The target is a GreA/GreB family elongation factor from Glaciecola: MQYKKNLIDHLILELEQAYQAALTEAKRAYSTSTDKANVAENKYDTLALEAAYLAEGQAKRAAQCLADLKATRTLEARDYSPGDAIAVGALIILEDEHEKSLSLFLAPVAGGLKFVVEERAIMVITPSSPLGRHLLGKFVDDEFEFTVGSRKKNYLISDIV

The starting design is an 80-residue minibinder: SSEEEAQLMWSAAYLQYRIQLLKEERANALRALGREAERLGMPEEIFEKKVRKANAFYDGEIGKLERQLANTERKLKALD

The predicted pose of the binder on its target:
């Protein structure tokens, strides 16, 4: 329980930094679009359309980062009971073919992020990401095969916390 | 180590997924641009300029991830 709270707090910190970076980029893109407002293609309002696609992409990223941050701030460190299916908020322990333990945190956001909390290396996954699709709805003792290119690994879900 | 290999595999899979998402995002953005160009009666030469700018943006973003993926794949190959 306390470990998951510490993990979620760390994730929030990473997302705050990502949000601030995305916001800064969006502000720069907006400033560039307004500087281009004097380009003489006014009969089609093409400056607004051109700026919208460039600035909208950056604003869309910033809005997504903010939504991600809000979703993670409301994420509760719930206790998993025996027999619970993997859902968002689960800390998943896998064992590989050599009985090495590997830790994944299933979050609504921040897929691919890696960090260490209390000496445990964590990779964040999301329900739609490649690993997340294998794990969502699964149970302790379920197995799956994960393939990247010609490499195949078999994993056992040894614990859900 | 097996832990390093697993993390590199997971990262490669995630990067491939992100690249595909950006390619889909580009397709959607170009479709939206086409709809707006038709609605506004945009001259073809202006439309083509905007398409080139959108593609340049997405080529840049995809290229960053492709370089990261290539680096990850080289690290995986070095573990063989």
């Amino acid at each position: 329980m306390q470990y998951k709270k510490n993990l979620i707090d760390h994730l929030i910190l990473e997302l705050e930094q990502a949000y601030q970076a995305a916001l800064t980029e969006a502000k720069r893109a907006y400033s560039t679009s307004t500087d281009k407002a004097n380009v003489a293609e006014n009969k089609y309002d093409t400056l607004a359309l051109e700026a919208a696609y460039l600035a909208e992409g950056q604003a869309k990223r910033a809005a997504q980062c903010l939504a991600d941050l809000k979703a993670t701030r409301t994420l509760e460190a719930r206790d998993y009971s025996p027999g619970d299916a993997i859902a968002v908020g689960a800390l998943i322990i896998l064992e590989d073919e050599h009985e090495k333990s590997l830790s994944l945190f299933l979050a609504p956001v921040a897929g691919g992020l890696k960090f260490v909390v209390e000496e445990r290396a964590i990779m964040v996954i999301t329900p739609s990401s490649p690993l997340g699709r294998h794990l969502l709805g699964k149970f302790v003792d379920d197995e799956f095969e994960f393939t990247v290119g010609s490499r195949k690994k078999n994993y056992l879900i040894s614990d859900i916390v | 180590s097996s832990e390093e290999e697993a993390q590199l595999m997971w990262s490669a899979a995630y990067l491939q997924y992100r690249i595909q998402l950006l390619k889909e995002e580009r397709a959607n953005a170009l479709r939206a641009l086409g709809r707006e160009a038709e609605r506004l009666g945009m001259p073809e030469e202006i439309f083509e300029k905007k398409v080139r700018k959108a593609n340049a943006f997405y080529d840049g973003e995809i290229g960053k991830l492709e370089r990261q993926l290539a680096n990850t794949e080289r690290k995986l190959k070095a573990l063989d």

The binder meets the site with two helices. Helix 1 covers a hydrophobic patch that includes target Leu94, Leu102, Met123, Phe146 and Tyr155, bordered by Asp96, Lys114, Arg151 and Lys153. The far end of that helix, the connecting loop and helix 2 face the target stretch around Tyr44 to Arg61.

All structures here are computed, and all binding outcomes are inferred from them, not measured. Each mutant is built on the best design so far, called the reference, and compared with it. Substitutions are always in the binder.

Problem: Is the Met9Leu mutant predicted to outperform the starting design?

Solution: No, it underperforms. Met9, in helix 1, lies against target Val148, Arg151 and Lys153, whereas leucine yields no reliable complex. Both are hydrophobic, so methionine's longer, unbranched shape may be what fits here.

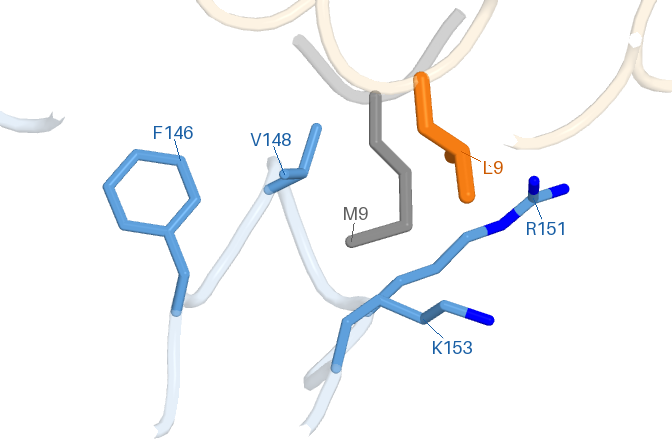
Met9Leu, with the old side chain gray, the new one orange, and target Phe146, Val148, Arg151 and Lys153 blue. In every panel, a dashed line is a polar contact in that particular model; some don't hold up in repeat predictions, and the text doesn't count them.

Problem: Is the modelled effect of Ala32Lys+Lys50Asn on affinity positive, negative or null?

Solution: About null, so the reference stays. Lys32 in helix 1 gains a salt bridge to target Glu56, and Asn50 in helix 2 grazes target Leu49 and Glu50. Binder Leu33, however, leaves target Tyr53, perhaps cancelling any gain.

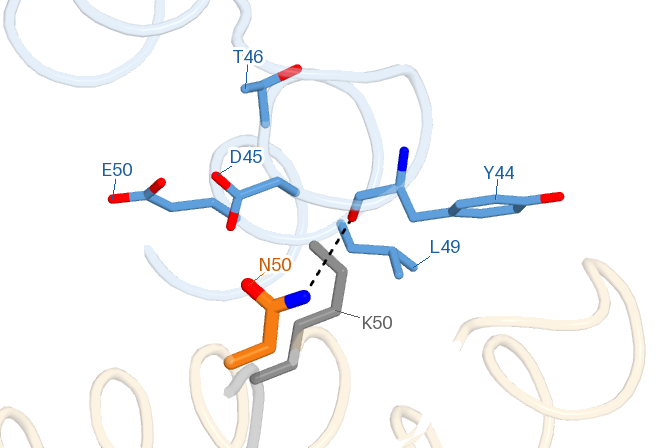
Lys50Asn beside target Tyr44, Leu49 and Glu50.

Problem: What does Gly41Tyr+Pro43Ile do to predicted affinity?

Solution: It lowers it sharply. In the reference loop, Pro43 rests on target Tyr44 and Gly41 brushes it; the mutant cannot be placed with confidence. Glycine and proline often shape turns, so replacing both may distort the link between the helices.

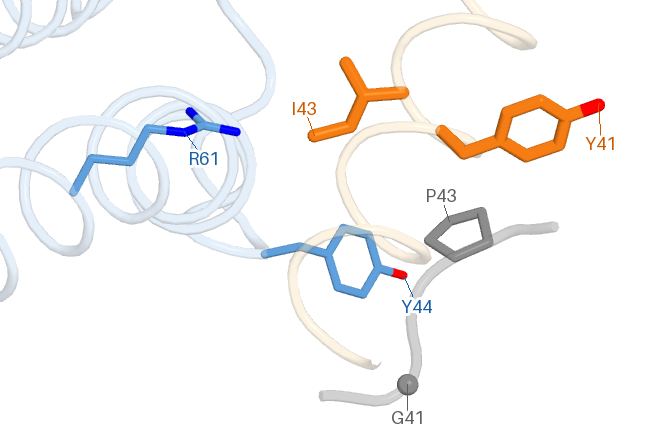
Gly41Tyr+Pro43Ile overlaid on the reference pose, with target Tyr44 and Arg61.

Problem: Should we prioritize Glu3Tyr+Leu76Met when choosing binders to make?

Solution: There is no particular reason to; predicted binding is about unchanged. Tyr3, early in helix 1, keeps contact with target Leu102 but gives up the salt bridge to Lys100. Met76, in helix 2, holds target Arg151 as leucine does, partly through a backbone hydrogen bond. Packing gained and lost elsewhere seems to balance.

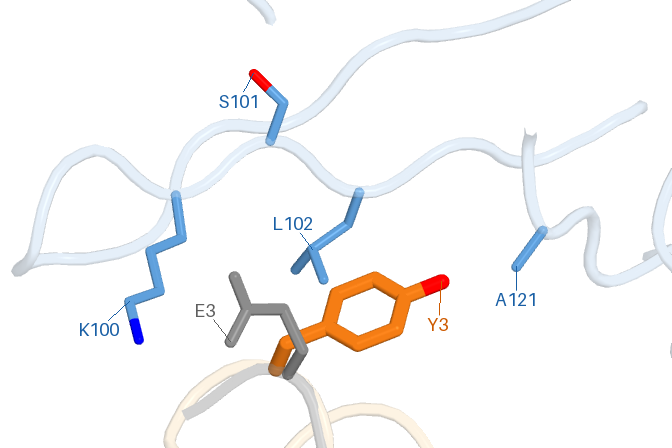
Glu3Tyr near target Lys100 and Leu102.

Problem: Can we expect Trp10Phe+Lys53Ala to bind better than the reference?

Solution: Yes, it is predicted to do far better and becomes the reference. Phe10, in helix 1, stays among target Leu94, Met123, Leu131, Phe146 and Tyr155, though it loses tryptophan's hydrogen bond to Tyr155. In helix 2, Ala53 settles against target Glu50, where lysine has no stable partner. Binder Ala6 and Ile46 also gain packing. Smaller side chains may let the helices seat more closely, but neither substitution can be credited alone.

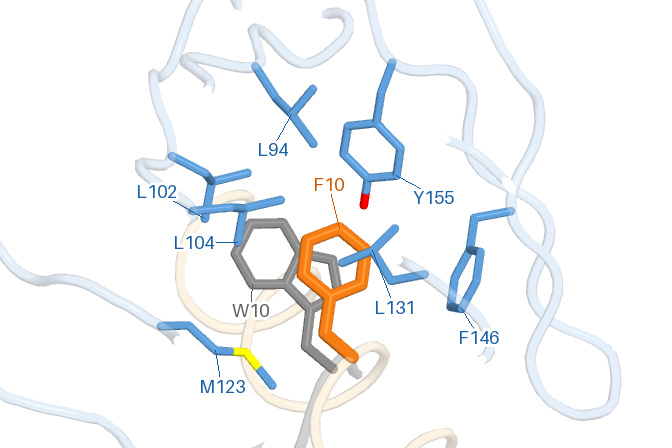
Trp10Phe among target Leu94, Met123, Leu131, Phe146 and Tyr155.

Problem: Does Tyr17Phe+Phe57Tyr have a positive, negative or null effect on computed affinity?

Solution: Strongly negative, and no convincing complex emerges. Tyr17, in helix 1, hydrogen-bonds to target Ser128, which a phenylalanine side chain cannot do. Phe57, in helix 2, lies on target Tyr53, Leu54 and Gly57, where an added hydroxyl may fit poorly. Either change could be responsible.

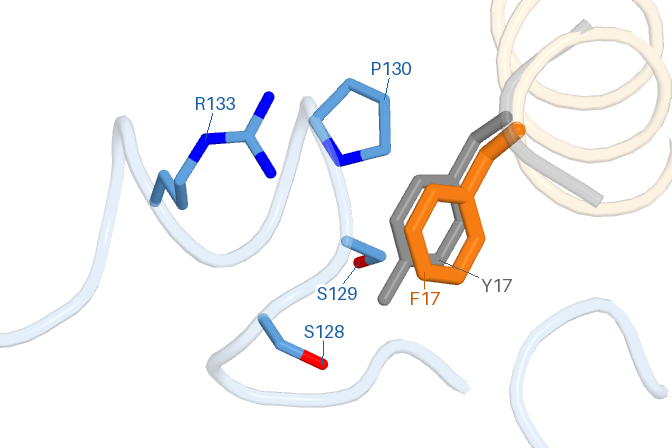
Tyr17Phe overlaid on the reference pose, with target Ser128, Ser129 and Pro130.

Problem: How does predicted affinity respond to Ala6Tyr+Phe10Val?

Solution: It falls steeply, and the binder's placement becomes uncertain. Ala6 sits against target Leu102 and Tyr155, one helical turn from Phe10. Tyrosine may crowd that space, while valine probably leaves the ring's hydrophobic pocket underfilled.

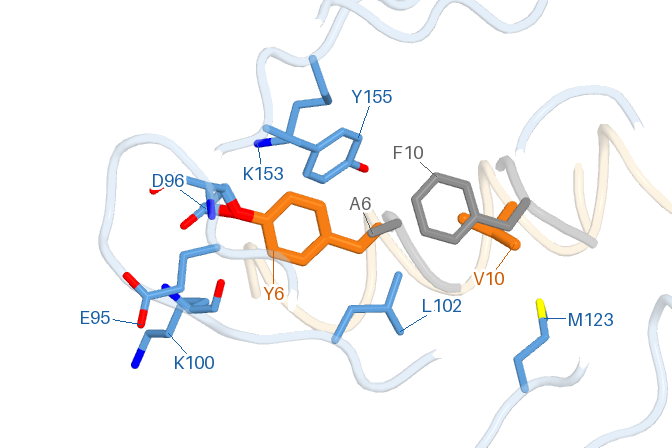
Ala6Tyr+Phe10Val with target Leu102, Met123 and Tyr155.

Problem: Does Ser2Asn deserve priority?

Solution: No, predicted binding falls. Ser2, at the start of helix 1, hydrogen-bonds to target Asp96 and touches His98. Asparagine keeps the His98 contact and moves its hydrogen bond there too, suggesting that the short hydroxyl's pairing with Asp96 is the more useful one.

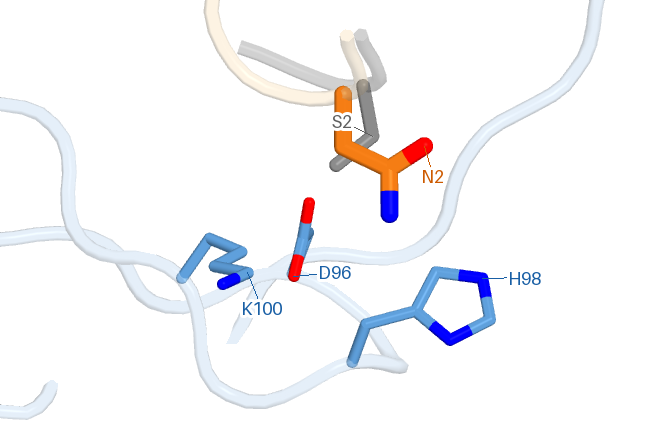
Ser2Asn beside target Asp96, His98 and Lys100.

Problem: Does Met9Trp outperform the reference in modelled binding?

Solution: No, it does far worse, with no dependable binding geometry. Met9 fits between target Phe146, Val148, Arg151 and Lys153. A rigid indole is probably too bulky for a space that suits a slender, flexible chain.

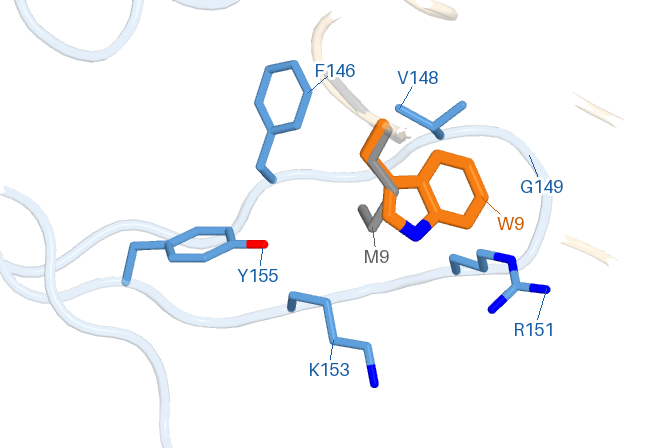
Met9Trp overlaid on the reference pose, with target Phe146, Val148, Arg151 and Lys153.

Problem: Is the predicted effect of Met9Asn positive, negative or null?

Solution: Negative, by a wide margin. The short, polar asparagine only skims target Val148 and Arg151. Binder Ala13 also leaves target Pro130, and binder Leu76 loses its backbone hydrogen bond to Arg151. Taken with leucine and tryptophan, this suggests that position 9 needs reach, flexibility and hydrophobicity together.

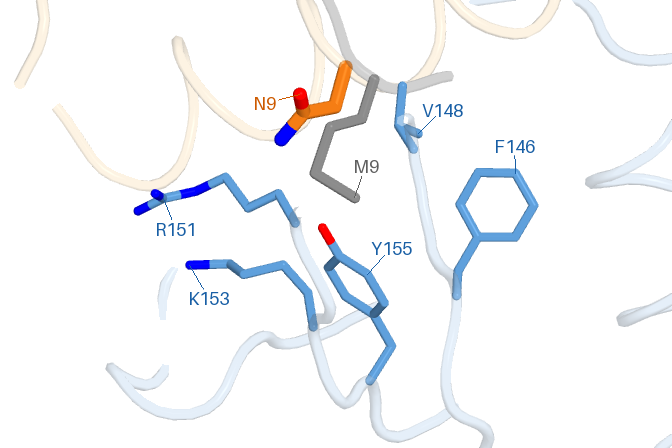
Met9Asn among target Phe146, Val148, Arg151 and Lys153.

Problem: What does Ser2Asp+Lys49Gln do to expected affinity?

Solution: It lowers it. Asp2 hydrogen-bonds to target His98 but brings a negative charge close to target Asp96. In helix 2, Gln49 trades lysine's hydrogen bond with the target Tyr44 backbone for one with Thr46. Repulsion is a plausible cause, and both replacements of Ser2 forfeit the Asp96 bond, but Gln49 may contribute.

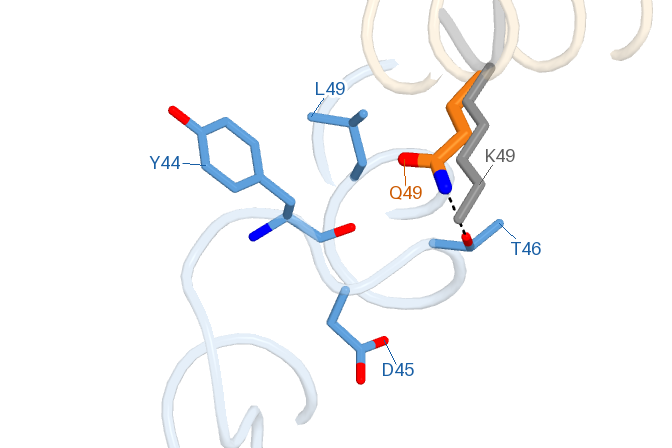
Lys49Gln with target Tyr44, Thr46 and Leu49.

Problem: Should Phe10His+Asp80Asn move up the queue for making?

Solution: No, modelled binding weakens. The binder docks differently, with His10 out of the hydrophobic pocket and against target Glu56, Ala59 and Lys60. At the binder's C-terminus, neutral Asn80 loses the salt bridge to target Arg151. A more polar ring, the missing charge, or both may undermine the original arrangement.

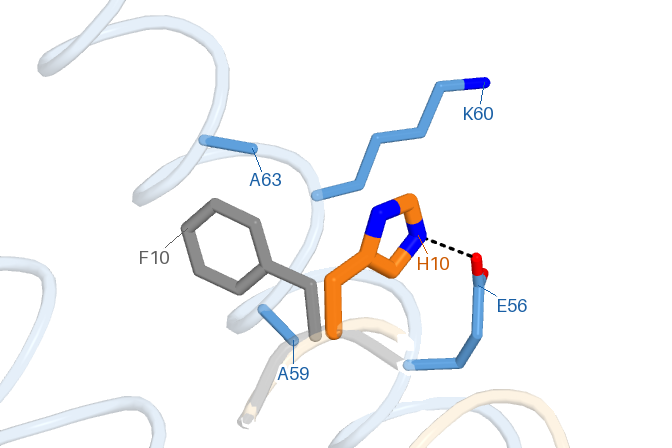
Phe10His, with the old binder overlaid on the new pose, near target Glu56, Ala59 and Lys60.

Problem: Is Ala13Phe+Leu76Arg expected to beat the reference?

Solution: No, it falls far short and gives no trustworthy complex. Ala13, in helix 1, sits against target Pro130 and Phe146, probably with little room for a ring. Arg76 would put a positive charge where leucine meets target Arg151. The two effects cannot be separated here.

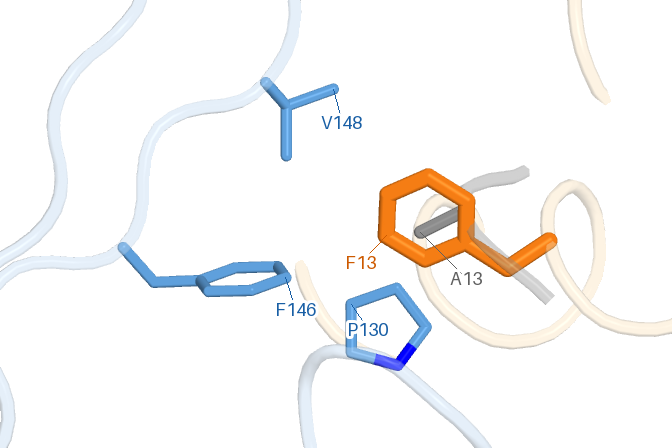
Ala13Phe beside target Pro130, Phe146 and Val148.

Problem: In which direction, if any, does Ile46Leu+Asp80Trp move computed affinity?

Solution: Far downward. Leu46, in helix 2, touches target Tyr44 as isoleucine does. Trp80 replaces the salt bridge to target Arg151 with simple packing, and binder Leu76 loses its hold on that arginine. The contacts point to the C-terminus, although they do not clear Leu46.

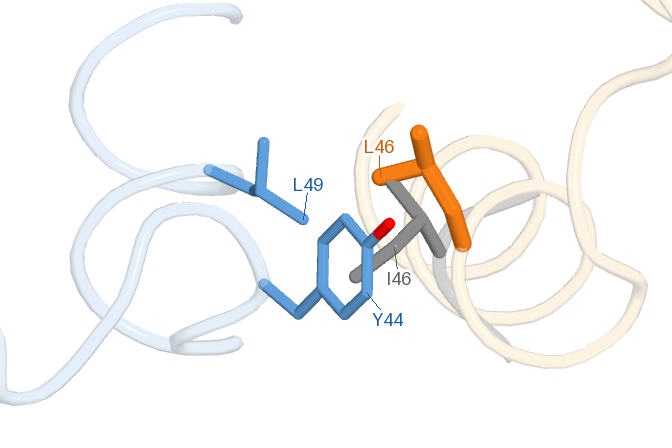
Ile46Leu with target Tyr44 and Leu49.

Problem: What does Gln7Trp do to predicted affinity?

Solution: It raises it, and this mutant becomes the reference. Gln7, in helix 1, hardly reaches target Leu102 and Ala121. Tryptophan lies against both, and also against Leu104, Lys114 and Met123. Its broad ring probably helps by covering largely nonpolar strand surface that glutamine leaves open.

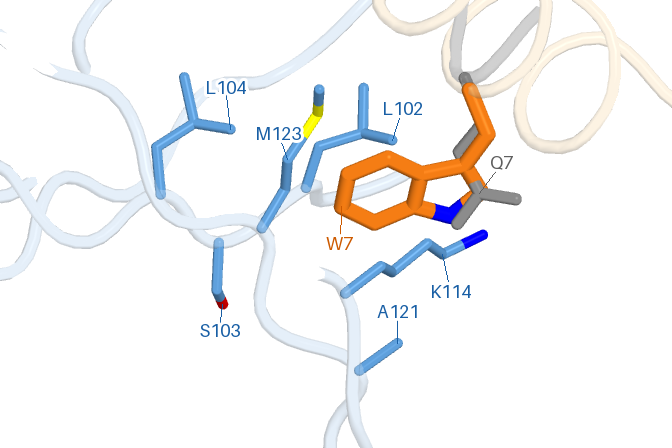
Gln7Trp with target Leu102, Leu104, Lys114, Ala121 and Met123.

Problem: Should we prioritize Trp7Glu?

Solution: No, predicted binding drops. Glu7 forms a salt bridge with target Lys114 and still touches Met123, but gives up Leu102, Leu104 and Ala121. The charge pair apparently does not repay the lost hydrophobic packing.

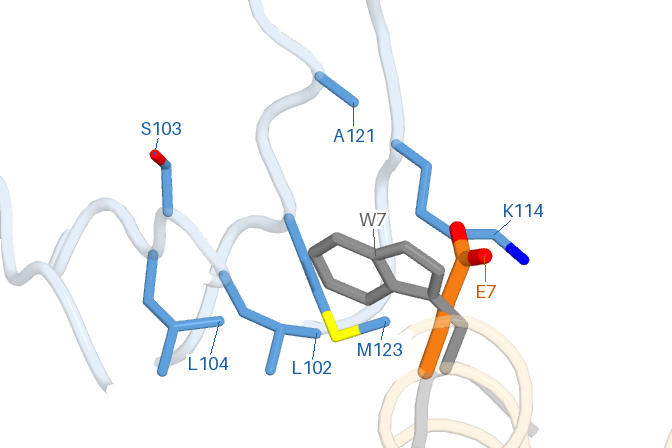
Trp7Glu with target Leu102, Leu104, Lys114 and Met123.

Problem: Does Ala13Glu+Tyr58Phe outperform the reference in computed binding?

Solution: No, it underperforms. Glu13 keeps contact with target Pro130 and Phe146 and adds a hydrogen bond to the Leu131 backbone. Phe58, in helix 2, loses tyrosine's faint contact with target Tyr53, and binder Trp7 slips off target Leu104. Fitting a larger, charged group at position 13 may cost more than the bond returns, though neither substitution is tested alone.

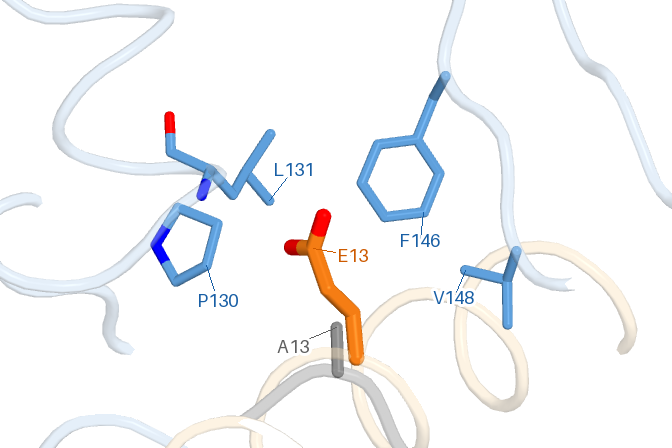
Ala13Glu beside target Pro130, Leu131 and Phe146.

The best design overall carries Gln7Trp+Trp10Phe+Lys53Ala and is predicted to bind far better than the start, with a confidently modelled interface: SSEEEAWLMFSAAYLQYRIQLLKEERANALRALGREAERLGMPEEIFEKKVRAANAFYDGEIGKLERQLANTERKLKALD

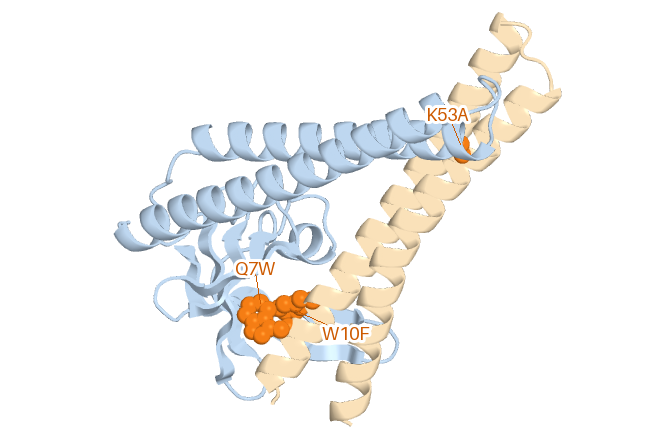
The final complex, with the target pale blue, the binder pale orange, and the side chains changed from the start as orange spheres.

What, then, does this target want? Along helix 1, the predictions favor hydrophobic side chains matched to their spaces: a broad Trp7 over the target's strands, a flexible Met9 beside target Val148, and Phe10 in the pocket around target Leu94 and Leu131. Positions 7 and 9 are supported by single substitutions, whereas Phe10 shares its gain with the small Ala53 in helix 2. Alanine also appears to suit binder positions 6 and 13.

Around that core, the predictions favor keeping the polar anchors: Ser2 to target Asp96, Tyr17 to target Ser128, and Asp80 and the Leu76 backbone to target Arg151. On helix 2, Ile46, Lys49 and Phe57 hold the second surface, from target Tyr44 to Gly57.

The predictions disfavor branched, bulky or short polar replacements for Met9, and trading Trp7's packing for a salt bridge. Less certainly, because the evidence comes from paired substitutions, they argue against bulk at binder positions 6 and 13, a small or polar residue at 10, an acid at 2, removing the charge at 80, and replacing the loop's glycine and proline.